Interviewer: The target is a DUF2922 domain-containing protein from Clostridium: MEYTLAMNFLTESGLKTTLSVSGVKTSLTKDEVNALMDIVISKNIFETNSGDLVKKAGAQLTQRQVTKFDVA

The starting antibody Fv, with heavy (HC) and light (LC) chains each numbered sequentially, is: VH: EVQLVESGGGLIQPGGSLRLSCSASEFSSNVIADTWVRQAPGKGLEWVSIILLVGRTLYADSVKGRFSISRDDSRNTLYLQMNSLRAEDTAVYYCAREEDDDGYISEGFRFQIWGQGTMVTVSS VL: QSALTQPPSASGSPGQSVTISCTGTRSDDGRIKYASWYQQHPGKAPKLIISENTKRPSGVPARFSGSKSGNRASLTVSGLQTEDEADYYCSSSVKGQGAQVFGTGTKVTVL

Designer: All structures and binding outcomes here are computed rather than measured.

Interviewer: The first variant pairs HC I32V in CDR-H1 with HC V54L in CDR-H2. The isoleucine touches target I39, and the valine touches target V24, L28, E32 and L36. What happens?

Designer: Predicted binding is stronger, and this becomes the baseline. HC V32 still meets target I39, while HC L54 covers target L28, E32 and L36. Leucine may fill this largely hydrophobic patch better, though the pair alone cannot assign credit.

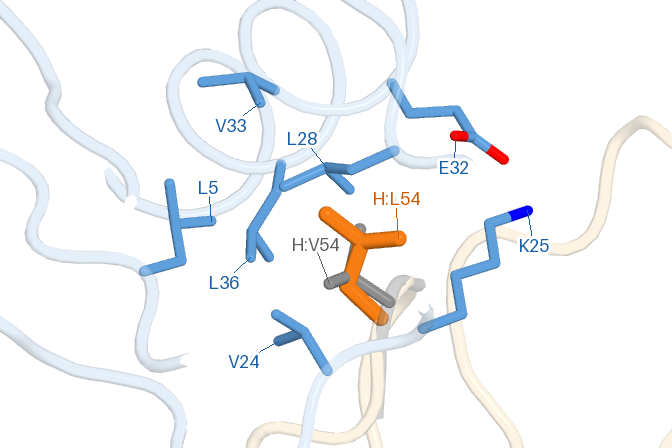
HC V54L, old side chain gray and new orange, with target residues including L28, E32 and L36 in blue. Here and below, any dashes link polar atoms that lie close in one sampled model; the description keeps to bonds found in a majority of the models.

Interviewer: What about HC L54M, replacing that leucine against target L28, E32 and L36?

Designer: It ranks far lower, so leucine stays. Methionine reaches the same residues, so the contacts don't explain the drop. Perhaps the patch prefers a branched, less flexible side chain.

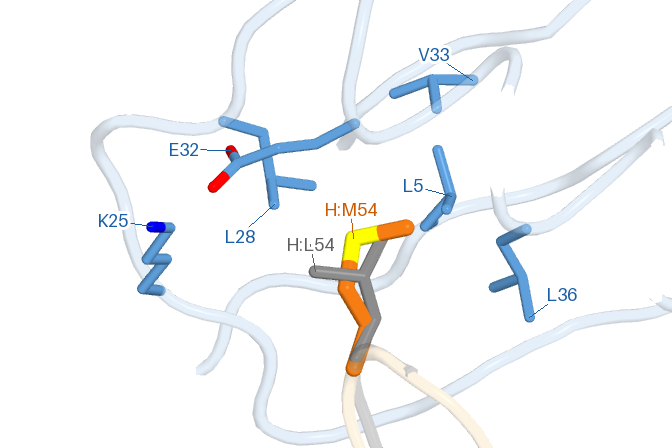
HC L54M beside target L28, E32 and L36.

Interviewer: Next come HC E107L in CDR-H3 and LC D29V in CDR-L1. The glutamate grazes target S42, and the aspartate has no lasting contact.

Designer: The pair is predicted to bind better, and both edits carry forward. HC L107 rests against target S42, while LC S93 gains a hydrogen bond to the target's N44 backbone and contact with I45. Closer packing or the removal of negative charge could help, but neither edit is isolated.

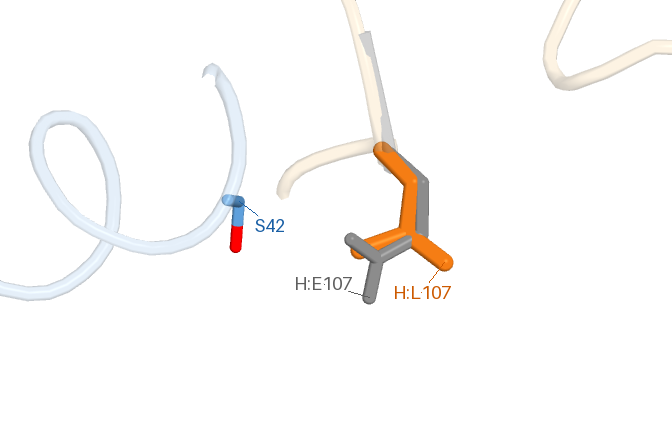
HC E107L beside target S42.

Interviewer: In CDR-H3, HC F109 lies against target K43 and I45. How does HC F109Q fare?

Designer: Predicted binding is much weaker, and the baseline stands. Glutamine makes no persistent contact, and HC I105 loses target A35. The ring probably supplies a broad nonpolar surface for the target's isoleucine and lysine stem that an amide cannot replace.

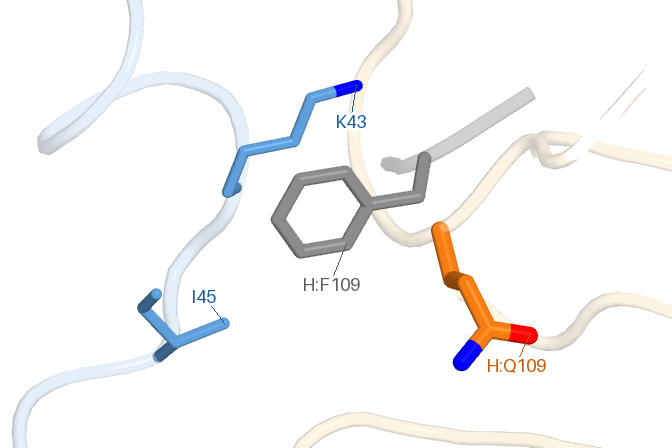
HC F109Q with target K43 and I45.

Interviewer: Take HC E98Q with HC G108W, in the same loop. The glutamate forms a salt bridge with target K43, and the glycine backbone hydrogen-bonds to target K43 and the S42 backbone.

Designer: This variant ranks far lower and is dropped. It has no reliable modelled pose, so its contacts are unknown. Losing the charge pair or crowding the loop with tryptophan could each be responsible.

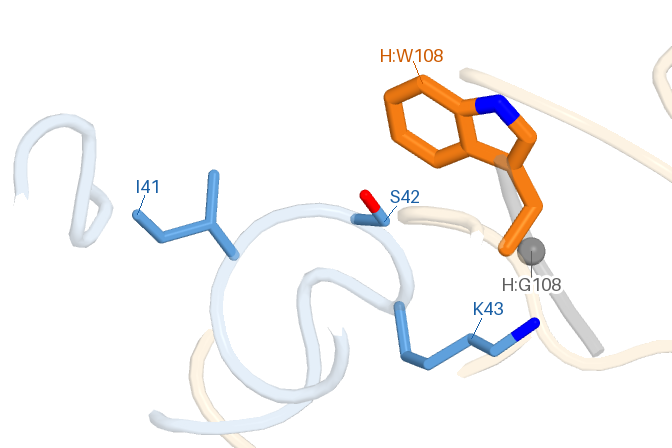
HC G108W, laid onto the baseline's pose, near target I41, S42 and K43.

Interviewer: And HC V32R with HC L58I? The valine contacts target I39, and the CDR-H2 leucine contacts target I45 and F46.

Designer: They are predicted to bind much worse, so neither is kept. Both positions retain their partners, but HC R56 loses target F46, and HC I105 trades target A35 for D38. A charge beside nonpolar target I39 may be costly, or isoleucine's different branching may disturb its neighbors.

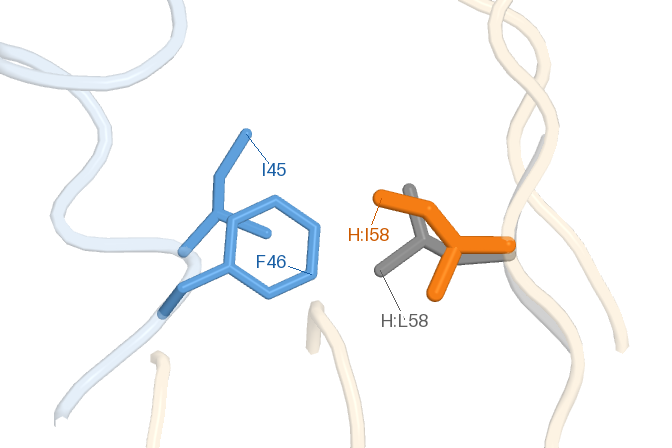
HC L58I with target I45 and F46.

Interviewer: LC K95 in CDR-L3 touches target N44 and E47, hydrogen-bonds to N44 and forms a salt bridge with D52. What does LC K95F do?

Designer: It makes predicted binding far weaker, so lysine remains. Phenylalanine lies against target E47 and T48, but that packing apparently cannot repay the lost hydrogen bond and salt bridge at this acidic patch.

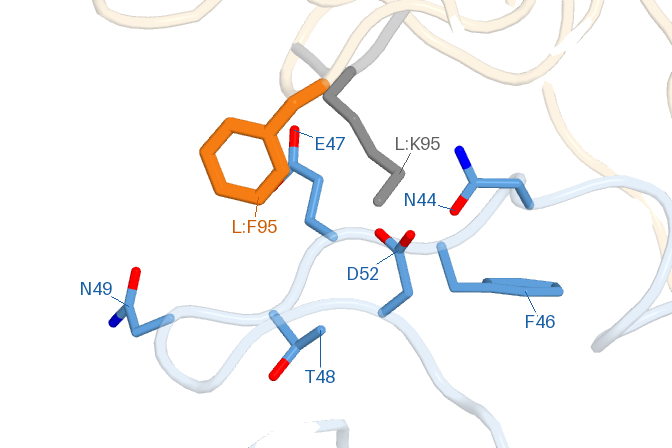
LC K95F near target N44, E47, T48 and D52.

Interviewer: HC R56 in CDR-H2 hydrogen-bonds to the target's S20 backbone and touches its V21 and F46. What about HC R56M?

Designer: That ranks higher and becomes the baseline. Methionine gives up the hydrogen bond but keeps target V21 and F46 and adds L36 and V40. HC L53 also gains target E32 and L36 while losing I39, and HC I105 loses target A35. The hydrophobic cluster likely suits an uncharged side chain better than arginine, whose charge is costly to take out of water.

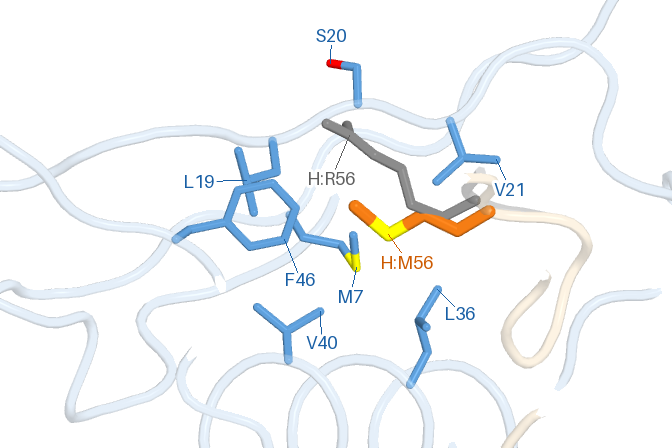
HC R56M among target S20, V21, L36, V40 and F46.

Interviewer: HC V32I restores the starting residue where valine meets target I39. Does it matter?

Designer: Predicted binding is about the same, and valine stays. Isoleucine also meets target I39, and HC S106 gains a hydrogen bond to target K43. This suggests that HC V54L drove the first variant's gain, although the background has changed since.

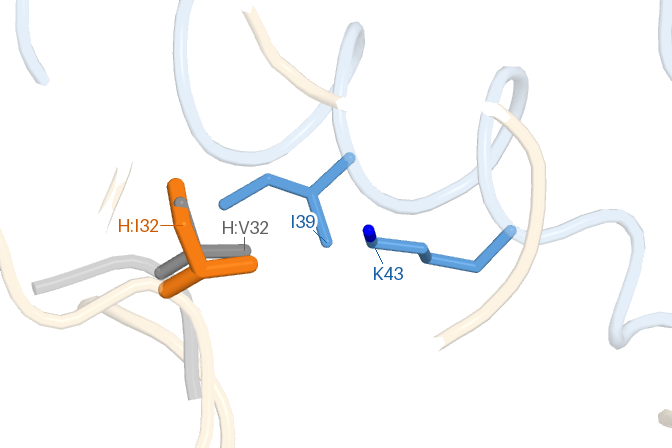
HC V32I near target I39 and K43.

Interviewer: HC L54 now touches target L28, E32, V33 and L36. How does HC L54I compare?

Designer: It ranks about level, so leucine is retained. Isoleucine adds target L5 and V24, while HC L53 swaps target E32 for I39. Either branched isomer seems to fill the patch adequately, and touching more residues brings no clear advantage.

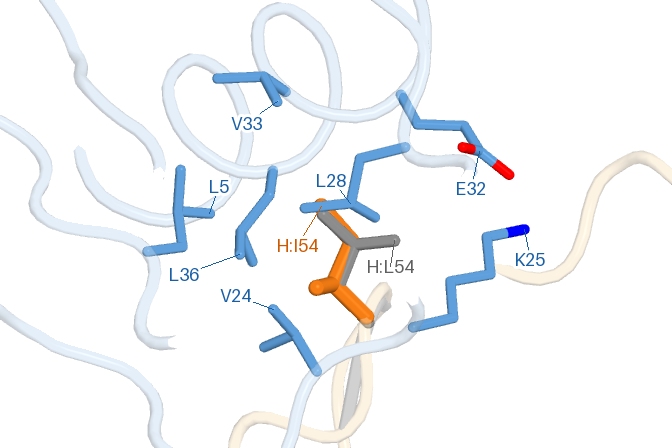
HC L54I among target L5, V24, L28, E32, V33 and L36.

Interviewer: Also in CDR-H2, HC L52 sits against target L36 and I39. What comes of HC L52F?

Designer: Predicted binding hardly changes, and the baseline holds. Phenylalanine keeps target I39 and exchanges L36 for I45, while HC M56 also loses target L36. It looks like an even trade of hydrophobic contacts.

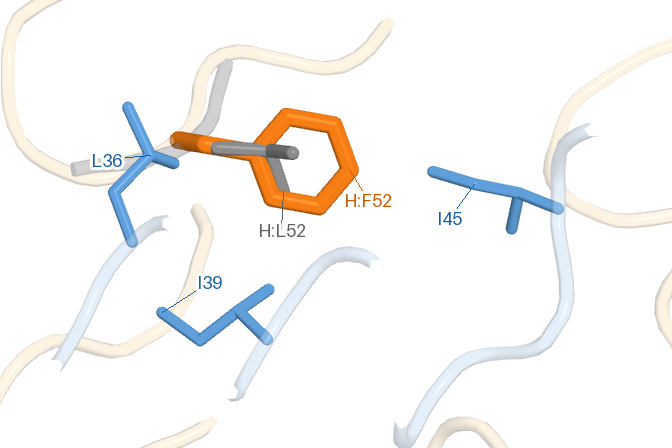
HC L52F with target L36, I39 and I45.

Interviewer: Suppose that position takes HC L52Y, alongside HC L53N, whose leucine touches target E32, A35 and L36.

Designer: The variant is predicted to bind far worse, so both leucines stay. Tyrosine meets target I39 and I45, and asparagine keeps only L36. HC M56 and LC K95 both lose target F46. Since phenylalanine is tolerated, ring size alone seems an unlikely cause. The added hydroxyl, the polar asparagine or both may suit this nonpolar surface poorly.

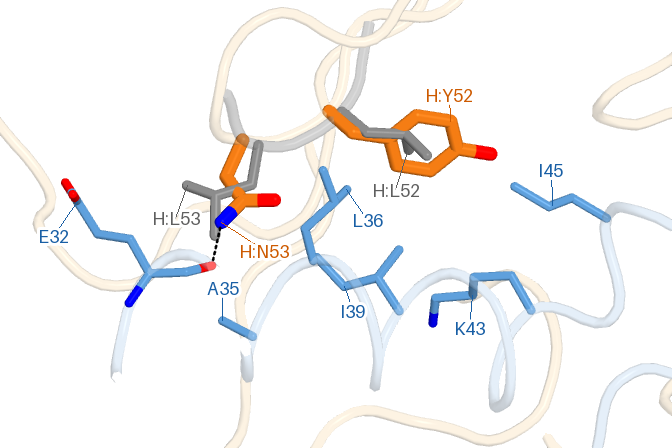
HC L52Y and HC L53N near target E32, A35, L36, I39 and I45.

Interviewer: In CDR-L1, LC Y34 leans on target N44. What follows from LC Y34K?

Designer: The ranking is essentially unchanged, and tyrosine is kept. Lysine finds no stable partner, and LC K95 loses its hold on target N44 and F46. Those contacts appear dispensable, which hints that the salt bridge to target D52 is the more important role of LC K95.

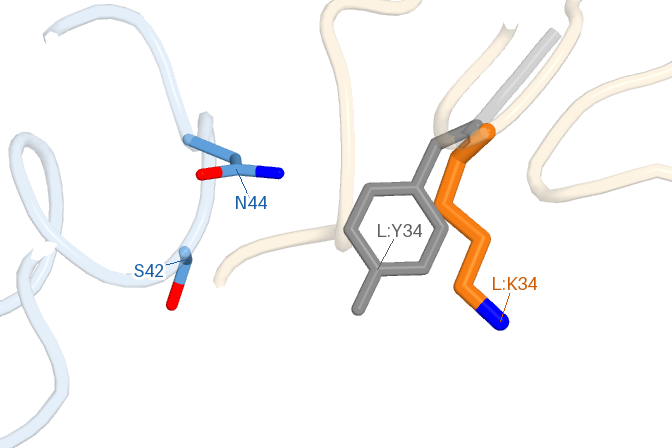
LC Y34K near target S42 and N44.

Interviewer: And HC L107V, where leucine rests on target S42?

Designer: It is predicted to bind about equally well, leaving the baseline in place. Valine only brushes target S42, and HC S106 gains a hydrogen bond to target K43. That bond may compensate, or close packing here may matter little.

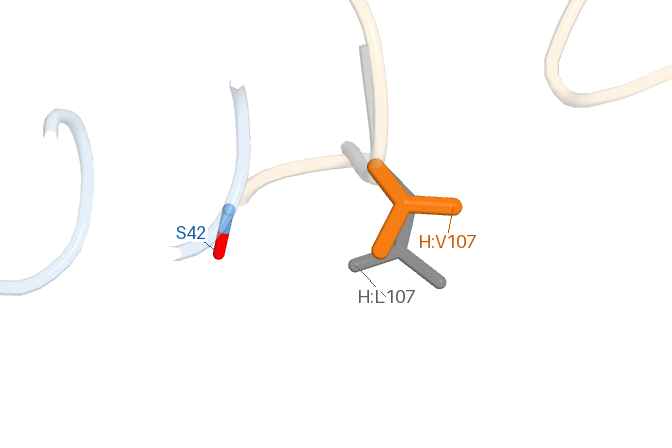
HC L107V beside target S42.

Interviewer: HC G55 in CDR-H2 has only glancing contact with target V21. What does HC G55A change?

Designer: It ranks much the same and isn't adopted. Alanine likewise just skims target V21. HC L53 trades target E32 for I39, and LC K95 loses target N44. There seems to be room for a methyl group, but little for it to grip.

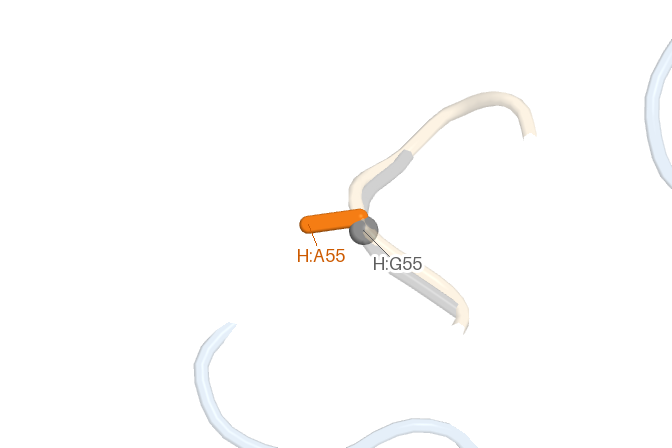
HC G55A, with no target residue close enough to draw.

Interviewer: Consider HC G55R at that site together with HC G108P, where the glycine backbone bonds to target S42 and K43.

Designer: Predicted binding is much weaker, so both glycines remain. Arginine scarcely reaches target V21, while proline keeps the bond to target K43 but loses the one to S42. LC S93 and LC K95 lose their hydrogen bonds to target N44, and packing shifts at HC L53 and HC I105. Proline has no backbone NH to donate and restricts the loop, making it a plausible cause, though arginine may contribute.

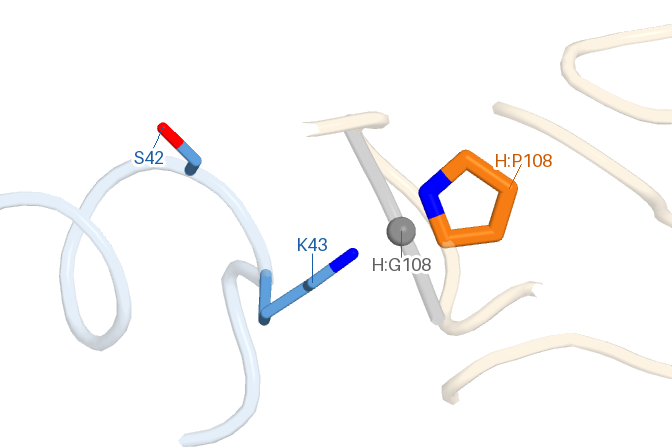
HC G108P with target S42 and K43.

Interviewer: Which design ranks highest overall?

Designer: The baseline carrying HC I32V, HC V54L, HC R56M, HC E107L and LC D29V. It ranks far above the start, with a confidently predicted interface. Its sequence is: VH: EVQLVESGGGLIQPGGSLRLSCSASEFSSNVVADTWVRQAPGKGLEWVSIILLLGMTLYADSVKGRFSISRDDSRNTLYLQMNSLRAEDTAVYYCAREEDDDGYISLGFRFQIWGQGTMVTVSS VL: QSALTQPPSASGSPGQSVTISCTGTRSDVGRIKYASWYQQHPGKAPKLIISENTKRPSGVPARFSGSKSGNRASLTVSGLQTEDEADYYCSSSVKGQGAQVFGTGTKVTVL

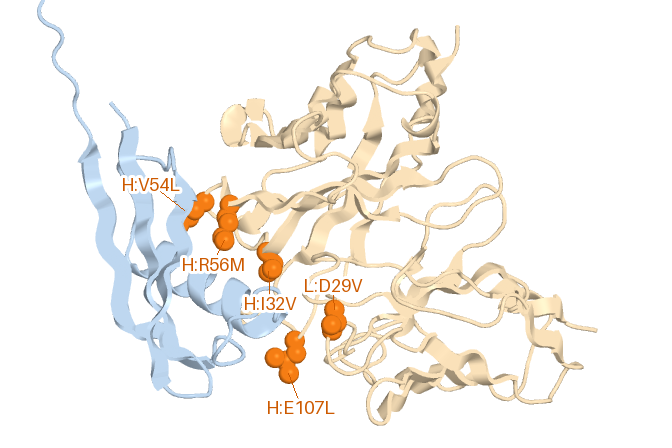
The final complex, target pale blue and binder pale orange, with side chains that differ from the start as orange spheres.

Interviewer: What does this target want from a binder?

Designer: The predictions favor a hydrophobic CDR-H2. That means leucine or isoleucine at HC 54 against target L28 and L36, methionine at HC 56 among target V21, L36, V40 and F46, and leucines at HC 52, 53 and 58, with phenylalanine tolerated at HC 52. Valine or isoleucine at HC 32 suits target I39, and HC F109 covers target K43 and I45.

Around that core, they favor LC K95 paired with target D52. They also support keeping HC E98 against target K43 and HC G108 against target S42, though that evidence comes from paired edits. LC 34 and HC 107 allow some variation.

They disfavor methionine at HC 54, glutamine at HC 109 and phenylalanine at LC 95. Less certainly, they argue against arginine at HC 32, polar groups at HC 52 and 53, and bulky or rigid residues at HC 108.